Fitting a nanobody to a Rieske domain surface

A surface that mixes carboxylates with exposed hydrophobic side chains poses a chemical problem: covering the nonpolar groups is favorable, but stripping water from the nearby charges is costly. Such a site, on a Rieske domain-containing protein from Bacillaceae, was the target of a 123-residue nanobody. All structures and outcomes described here were computed predictions, not laboratory measurements.

Target sequence: MSEMKKLGNIKDLIEGELFTYFVDNSSIAVTKIGESVFAIENLCSHAKCNLDEGLIEEETVVCPCHGAVFDLHTGDPLNPPATKPIKIFQVSISGEELYIKL

Starting nanobody sequence: QVQLQESGGGLVQAGGSLRLTCALSERISDFKKLGWFRQPPGKEREFVASLLVLIDRTHYTDSVKGRFTISRDNAENTLYLQMNSLKTEDTAVYYCAAVGRGTRYGGNQYSYWGQGTQVTVSS

Here is the predicted structure of the unmutated complex.
């Protein structure tokens, strides 16, 4: 049974920037955009690059290696060269505390 | 240990320019992000600008877009903040900061900070 794991405080996030958390041996990149918090696996499905070193554009992430774009809501690739989705994770906010379900 | 040291602060008239420098004790390639933050008098420290080291892309808080430029010099291990068209509300202590690459150099947040340099913009 999966449980919610504590990530940290929402005040540590910067609008439109990704920050990586290591939870149960998973590398998870987290950002906030407006009122939404998004969590994705940090590894690009195409090129084994870290997505937290890439760019956030609107509600997508651009992989730094070959420019693969993934939807932050679904993890789906939006352009070549990526053809496989990345994992996304549910994040909940309690007060200022962030929790993630793996 | 990782050390960051800011310089270049001072007193400047509104409308003027100032260039801040941050000397890093480690190679810039050892970091994922480099950034500038500021703490205005009586307020909490706030984000100003950042640079993604791998792809050399920049991000700015809205109030400084078009006026401030973050840049770096890898050979000198130096981060810069060029501040143009300064306003009195830009008055603050300015800090450079960095996010380390891998587990050796830090956590998942800005973990390395300078001591700060004062910028005062007079009307």
């Amino acid at each position: 049974m999966s449980e919610m794991k504590k990530l940290g405080n929402i005040k540590d996030l910067i609008e439109g920037e990704l920050f990586t958390y290591f939870v149960d041996n998973s590398s998870i990149a987290v950002t906030k955009i407006g009122e939404s918090v998004f969590a994705i696996e940090n590894l690009c499905s195409h090129a084994k690059c870290n997505l937290d070193e890439g760019l956030i554009e609107e509600e997508t992430v651009v992989c730094p290696c070959h420019g693969a774009v993934f939807d932050l809501h679904t993890g789906d690739p939006l352009n070549p060269p990526a053809t496989k989705p990345i994992k996304i994770f549910q994040v909940s906010i309690s007060g200022e505390e962030l929790y993630i379900k793996l | 240990q990782v050390q960051l040291q800011e310089s270049g602060g001072g007193l400047v008239q509104a409308g003027g320019s100032l260039r801040l420098t941050c000397a890093l004790s480690e190679r810039i390639s050892d970091f994922k992000k480099l950034g500038w933050f500021r703490q205005p008098p009586g307020k909490e420290r706030e984000f100003v600008a950042s640079l993604l080291v791998l792809i050399d892309r920049t991000h700015y808080t809205d109030s400084v877009k078009g006026r401030f430029t973050i840049s770096r010099d890898n050979a000198e291990n130096t981060l810069y903040l060029q501040m143009n068209s300064l306003k009195t509300e830009d008055t603050a202590v300015y800090y450079c900061a960095a996010v380390g690459r891998g587990t050796r150099y830090g956590g998942n947040q800005y973990s390395y900070w300078g001591q700060g340099t004062q910028v005062t913009v007079s009307s």

Residues were numbered sequentially along each chain, without an antibody numbering scheme. The site included the target's acidic E17, D52 and E53 and its nonpolar I14, F19, L55 and P64. Each mutant was made from the running best, initially the starting nanobody, and compared with it. Mutations always refer to the binder.

The first mutant combined K33→H in CDR1 with R101→H in CDR3. K33 had formed a salt bridge with target E17 and a hydrogen bond to the backbone of target L18, while R101 had paired with target E53. The mutant was predicted to associate far less readily than the running best. No reliable binding pose emerged, probably because histidine, short and mostly uncharged at neutral pH, was a poor partner for these carboxylates.

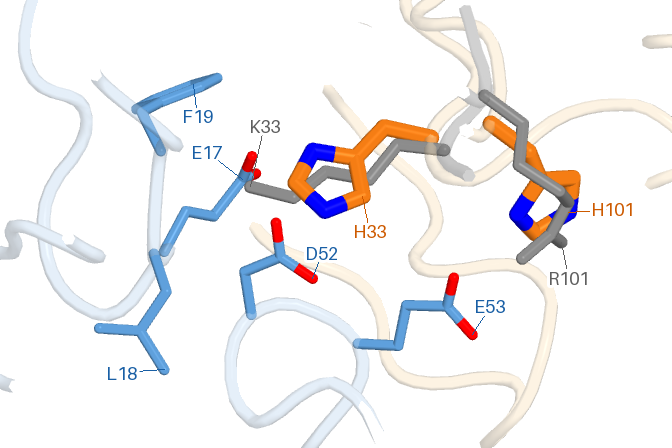
K33→H and R101→H near target E17, L18 and E53, with old side chains gray, new ones orange and target residues blue. Here and below, any dashes link polar atoms that lie close in one sampled model; the description keeps to bonds found in a majority of the models.

Next came K32→R in CDR1 and L54→R in CDR2. K32 had made a salt bridge with target D52 and rested against E53, and L54 had touched target E53 and P64. When the pair was modeled, the complex was greatly destabilized. Its geometry was too uncertain to reveal why, but extra positive charge was evidently not sufficient on this acidic surface.

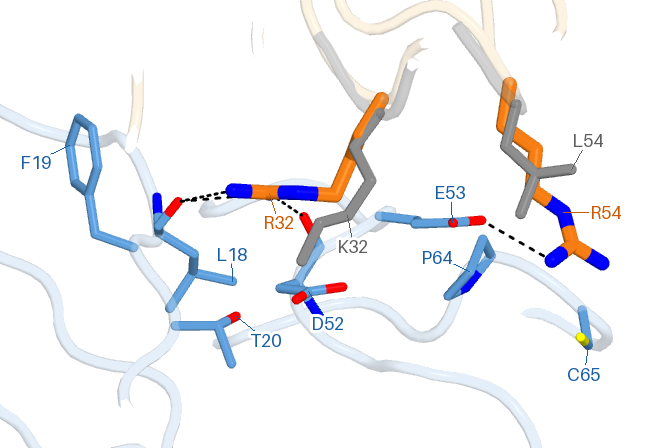
K32→R and L54→R beside target D52, E53 and P64.

The single mutation I55→M changed a CDR2 residue that lay against target G54 and P64. Its predicted effect on binding was an improvement, and the mutant became the running best. Methionine kept those contacts and also reached target L55, suggesting that a longer, unbranched side chain followed this nonpolar patch more closely.

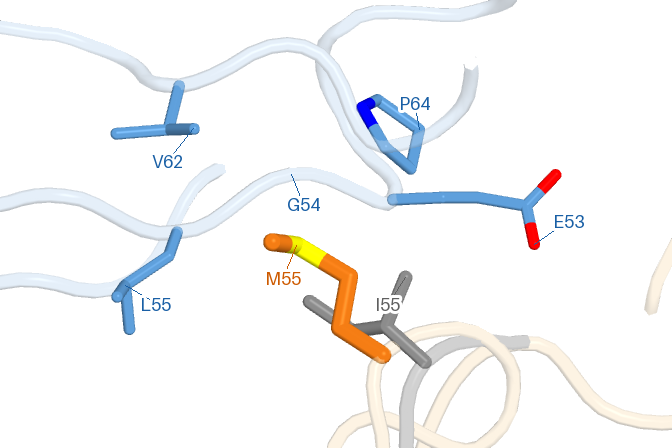
I55→M with target G54, L55, V62 and P64.

In CDR3, N108→L was paired with Q109→Y. In the running best, N108 had packed against target T20 and shared a backbone hydrogen bond with it, while Q109 had touched target F19 and hydrogen-bonded to Y21. According to the model, the mutations sharply decreased binding. The tyrosine contacted target D12, F19 and Y21 and kept the Y21 hydrogen bond, but the leucine only grazed target F19 and T20. The looser hold on that strand may have outweighed the added packing.

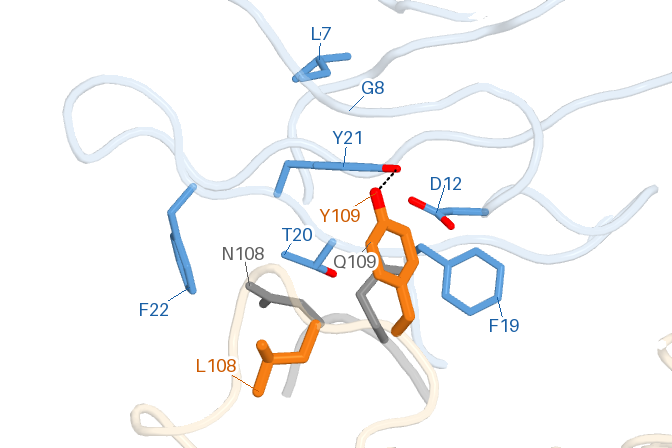
N108→L and Q109→Y near target D12, F19, T20 and Y21.

K32→H and M55→L altered both the lysine paired with target D52 and the methionine covering target G54, L55 and P64. This mutant was expected to associate much less readily than the running best. It could not be placed with confidence, although a loss of charge at binder position 32 and of reach at 55 were both plausible causes.

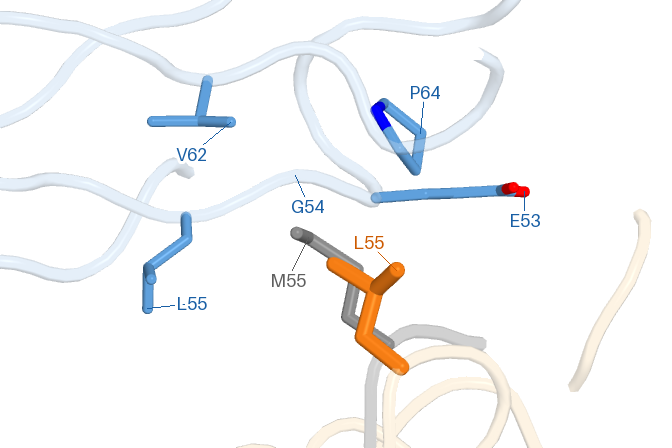
M55→L beside target G54, L55 and P64.

K32→S was then combined with Y110→L. Binder K32 had engaged target D52 and E53, while Y110, in CDR3, had packed against target I14 and F19 and hydrogen-bonded to E17. The modeled complex was strongly destabilized and had no well-defined arrangement. Serine could not supply a salt bridge, nor leucine a side-chain hydrogen bond, so either might have been responsible.

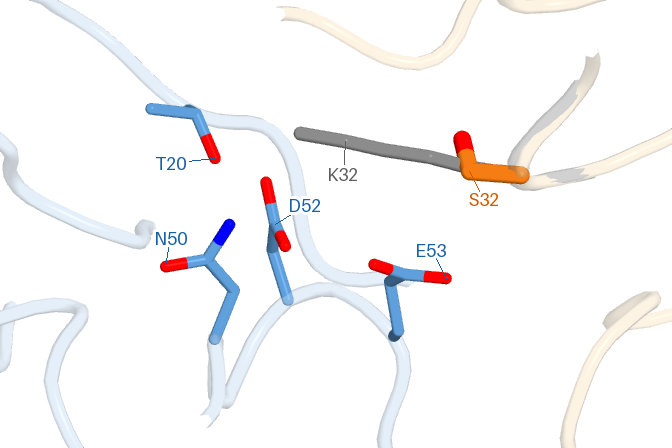
K32→S, overlaid on the earlier design's pose, near target D52 and E53.

Another mutant carried L52→F and R101→S, replacing a CDR2 leucine that touched target L55 and the arginine paired with target E53. The computed effect on binding was a large reduction. No dependable pose was found, but the ring may have crowded the leucine's place, and serine offered the glutamate no countercharge.

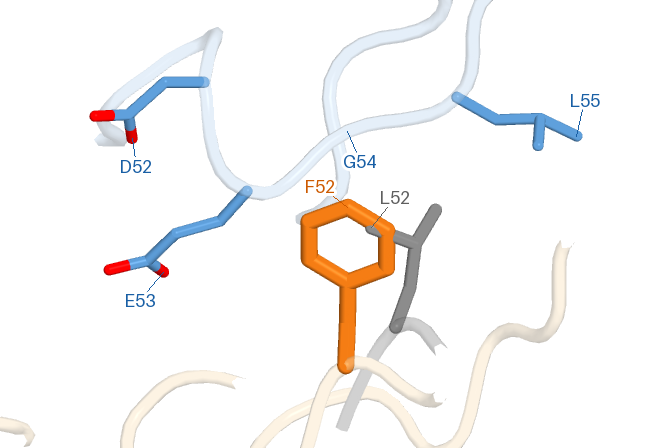
L52→F alongside target E53, G54 and L55.

K32→T with M55→L returned to the partners of target D52 and of the patch around target L55. The model indicated a steep decrease in binding. Threonine touched target E53 but made no bridge to D52, and the new leucine retained target G54 and P64 while missing L55. Farther away, binder F47 lost its packing on target E17, and binder H59 and Q109 lost hydrogen bonds to target E17 and Y21, respectively. The local losses appeared to have unsettled the wider interface.

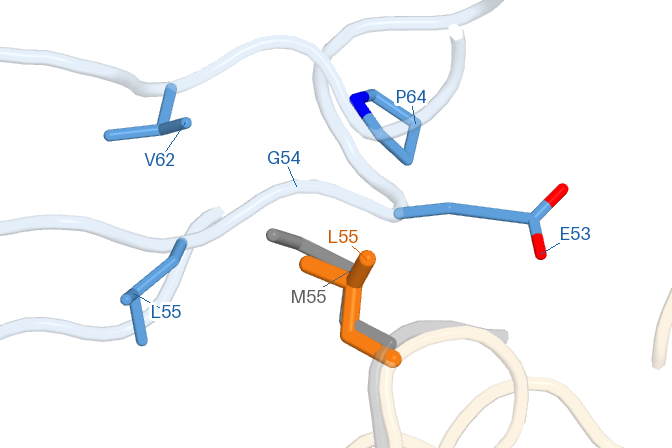
M55→L with target G54, L55, V62 and P64.

The adjacent mutations K32→R and K33→I replaced the lysines paired with target D52 and E17. The mutant was predicted to associate far less readily, and its position on the target was unresolved. Isoleucine could not reproduce the polar contacts of K33, a likely cost, though the arginine may also have contributed.

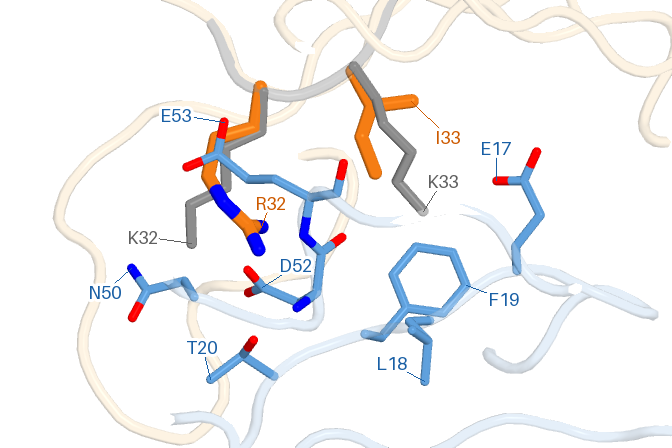
K32→R and K33→I, laid onto the earlier design's pose, near target E17, L18 and D52.

Within CDR2, L52→H was joined by H59→W. L52 had touched target L55, whereas H59 had lain against target G16 and E17, hydrogen-bonding to E17 and the backbone of E15. When these mutations were modeled, the complex was severely destabilized. Without a trustworthy pose, a polar ring against leucine and a bulky indole against the target loop remained only possible explanations.

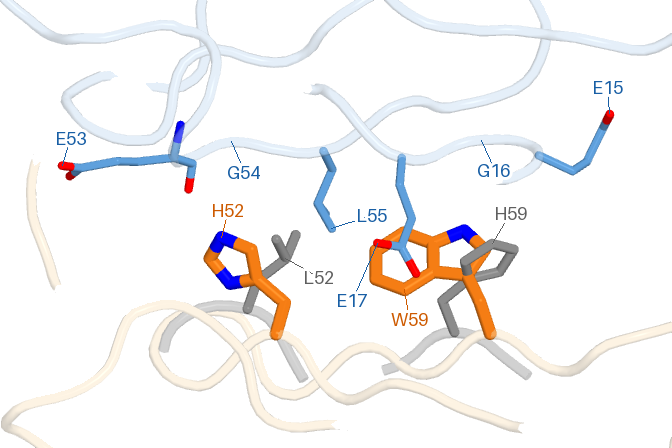
L52→H and H59→W near target E15, G16, E17 and L55.

G107→Y and N108→W introduced neighboring aromatic rings into CDR3. G107 had only brushed target T20, which N108 had held through packing and a backbone hydrogen bond. Judged against the running best, the predicted effect was a reduction in binding, though a less severe one. Both rings made only glancing contact, and binder Q109 lost its hydrogen bond to target Y21. The added bulk apparently found no pocket to fill.

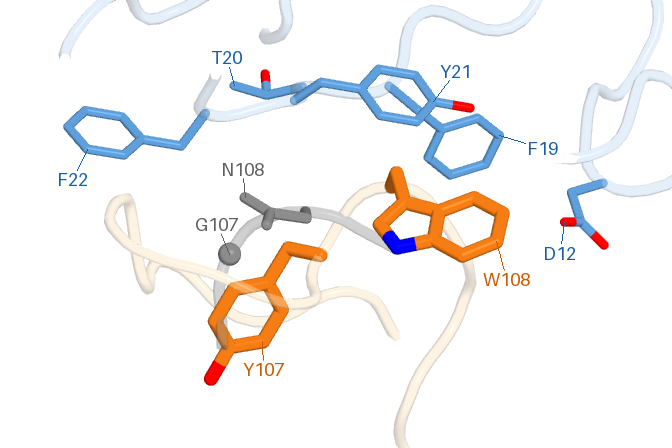
G107→Y and N108→W beside target F19, T20 and Y21.

Y110→E, made alone, replaced the tyrosine that contacted target I14, F19 and E17. According to the model, it greatly decreased binding, leaving no convincing pose. Glutamate probably both forfeited the aromatic packing and brought a negative charge close to target E17.

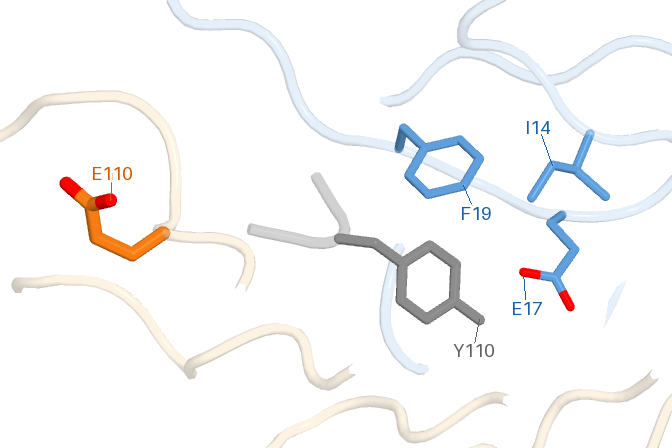
Y110→E, superimposed on the earlier design's pose, with target I14, E17 and F19.

R57→K in CDR2 was combined with G106→P in CDR3. R57 had packed against target L55 and formed a salt bridge with target E57, while G106 had no persistent contact. The mutant was predicted to associate more readily and became the running best, with M55 retained. Lysine kept the packing but lost the salt bridge, proline made no lasting contact, and binder N108 lost its backbone hydrogen bond to target T20. The contacts therefore did not explain the gain. Proline may have stiffened the loop, but neither mutation was tested alone.

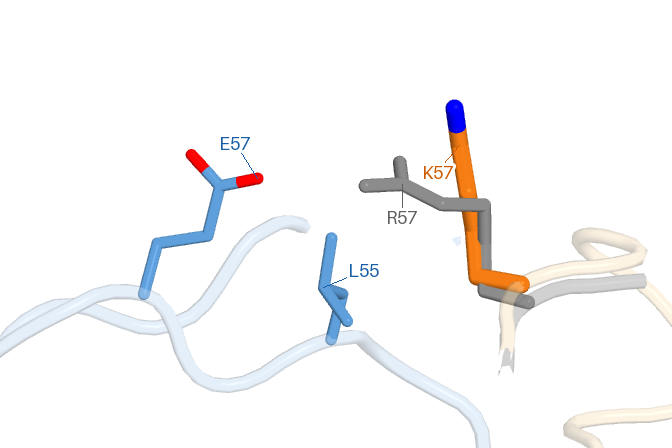
R57→K beside target L55 and E57.

On this background, L52→H was paired with G107→W. L52 still touched target L55, and G107 had no regular partner. The modeled complex was greatly destabilized, and its contacts could not be assigned reliably. Histidine may again have matched the nonpolar contact poorly, or tryptophan may have disturbed the shape of CDR3.

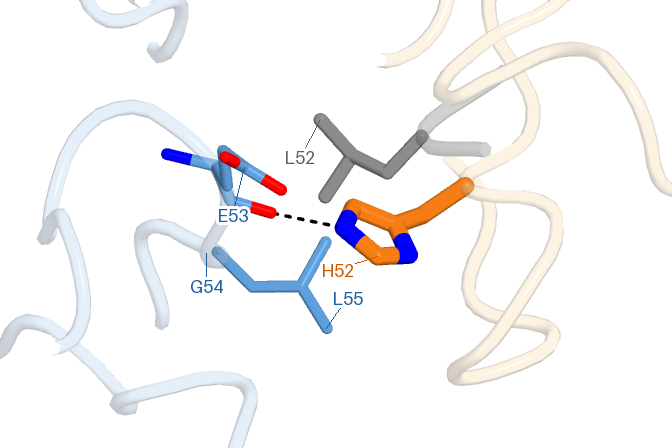
L52→H near target E53, G54 and L55.

Another mutant combined K33→R with V99→I. K33 had bridged to target E17 and hydrogen-bonded to the L18 backbone, whereas V99, in CDR3, had made no sustained contact. The computed effect on binding was an improvement, and both mutations passed into the running best. Arginine preserved the lysine's interactions and added a hydrogen bond to the backbone of target D52, while isoleucine lightly touched target F19. The broad guanidinium group plausibly linked separate parts of the site, although its contribution could not be separated from that of isoleucine.

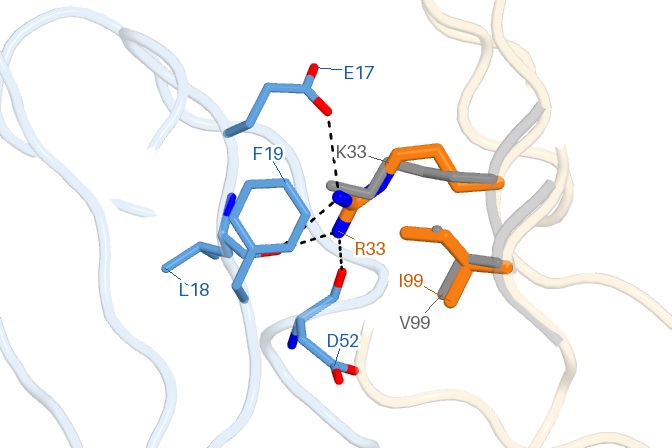
K33→R and V99→I with target E17, L18, F19 and D52.

L52→K and N108→F changed residues that now rested against target L55 and F22, respectively. The model showed a large decrease in binding. Lysine gained a salt bridge with target E17 and packed against G54 and L55, but phenylalanine lay against target D12 and I14 instead of F22, and binder M55 lost a contact it had acquired with target V62. The new ion pair may not have repaid the cost of burying a charge and rearranging the packing.

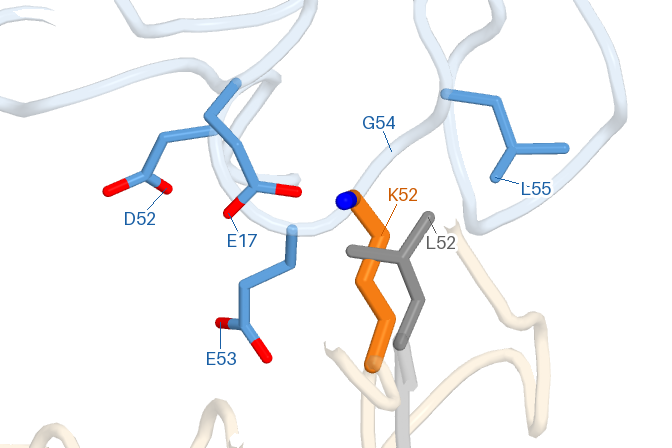
L52→K near target E17, G54 and L55.

R101→S and Y110→H replaced the arginine paired with target E53 and the tyrosine contacting target E17 and F19. This mutant was expected to associate much less readily than the running best. No clear pose resulted, perhaps because serine lacked the charge and histidine the reach of the original residues.

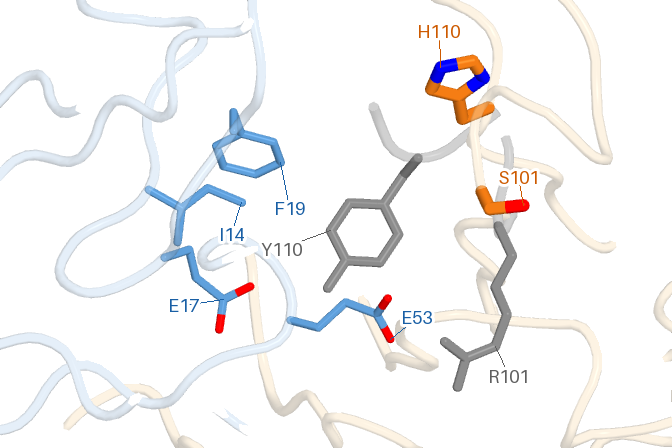
R101→S and Y110→H, overlaid on the earlier design's pose, near target E17, F19 and E53.

S50→R in CDR2 was combined with Y110→P. Both original residues had hydrogen-bonded to target E17, and Y110 had also packed against target F19. When the pair was modeled, the complex was strongly destabilized, with no credible placement of the binder. Arginine may have been too large for the serine's space, while proline removed the aromatic ring and could have distorted the backbone.

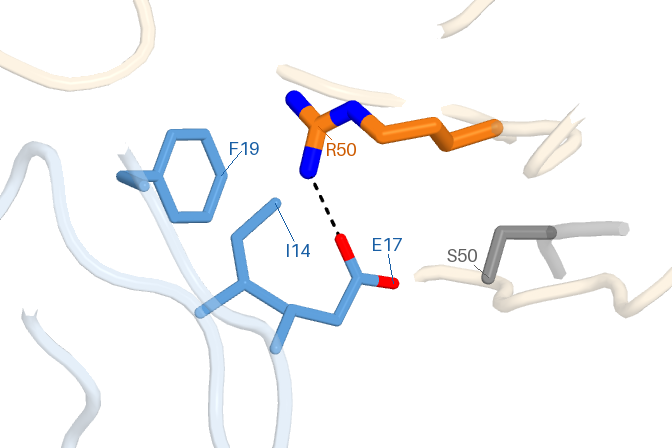
S50→R beside target I14, E17 and F19.

The best design overall thus carried K33→R, I55→M, R57→K, V99→I and G106→P. It was predicted to bind far better than the starting nanobody, and its interface was modeled with confidence.

Final nanobody sequence: QVQLQESGGGLVQAGGSLRLTCALSERISDFKRLGWFRQPPGKEREFVASLLVLMDKTHYTDSVKGRFTISRDNAENTLYLQMNSLKTEDTAVYYCAAIGRGTRYPGNQYSYWGQGTQVTVSS

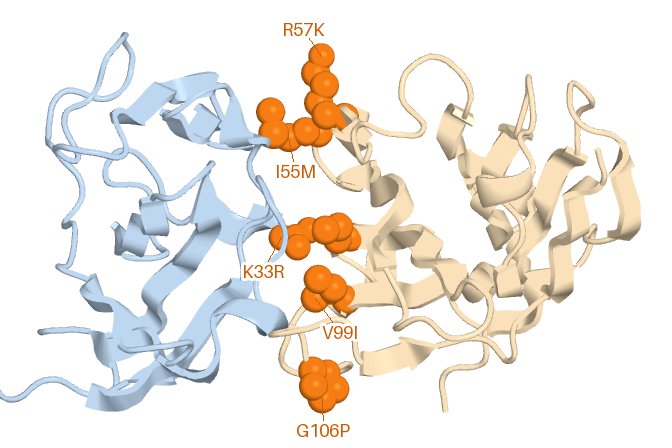
The whole final complex, with the target pale blue, the binder pale orange and side chains that differ from the start as orange spheres.

Taken together, the predictions favored a well-placed cation for each central acid: binder K32 for target D52, R101 for target E53, and R33 for target E17, with R33 also bonding to the target backbone. Binder S50, H59 and Y110 surrounded that same glutamate with hydrogen bonds. Among the nonpolar contacts, the predictions favored leucine at binder position 52 and flexible methionine at 55, which joined binder L54 and K57 in covering the patch formed by target G54, L55, V62 and P64. Binder Y110 and Q109 covered target F19, binder N108 met target F22, and the framework rings F37 and F47, never varied, covered target I14.

Only the preferences for methionine over isoleucine at binder position 55 and tyrosine over glutamate at 110 were isolated by single mutations. With that caution, the predictions argued against removing the positive charges at binder positions 32, 33 and 101, exchanging K32 for arginine, or replacing Y110. They also disfavored rings or a charge at 52, arginine at 50 or 54, and large hydrophobic side chains at 59, 107 or 108.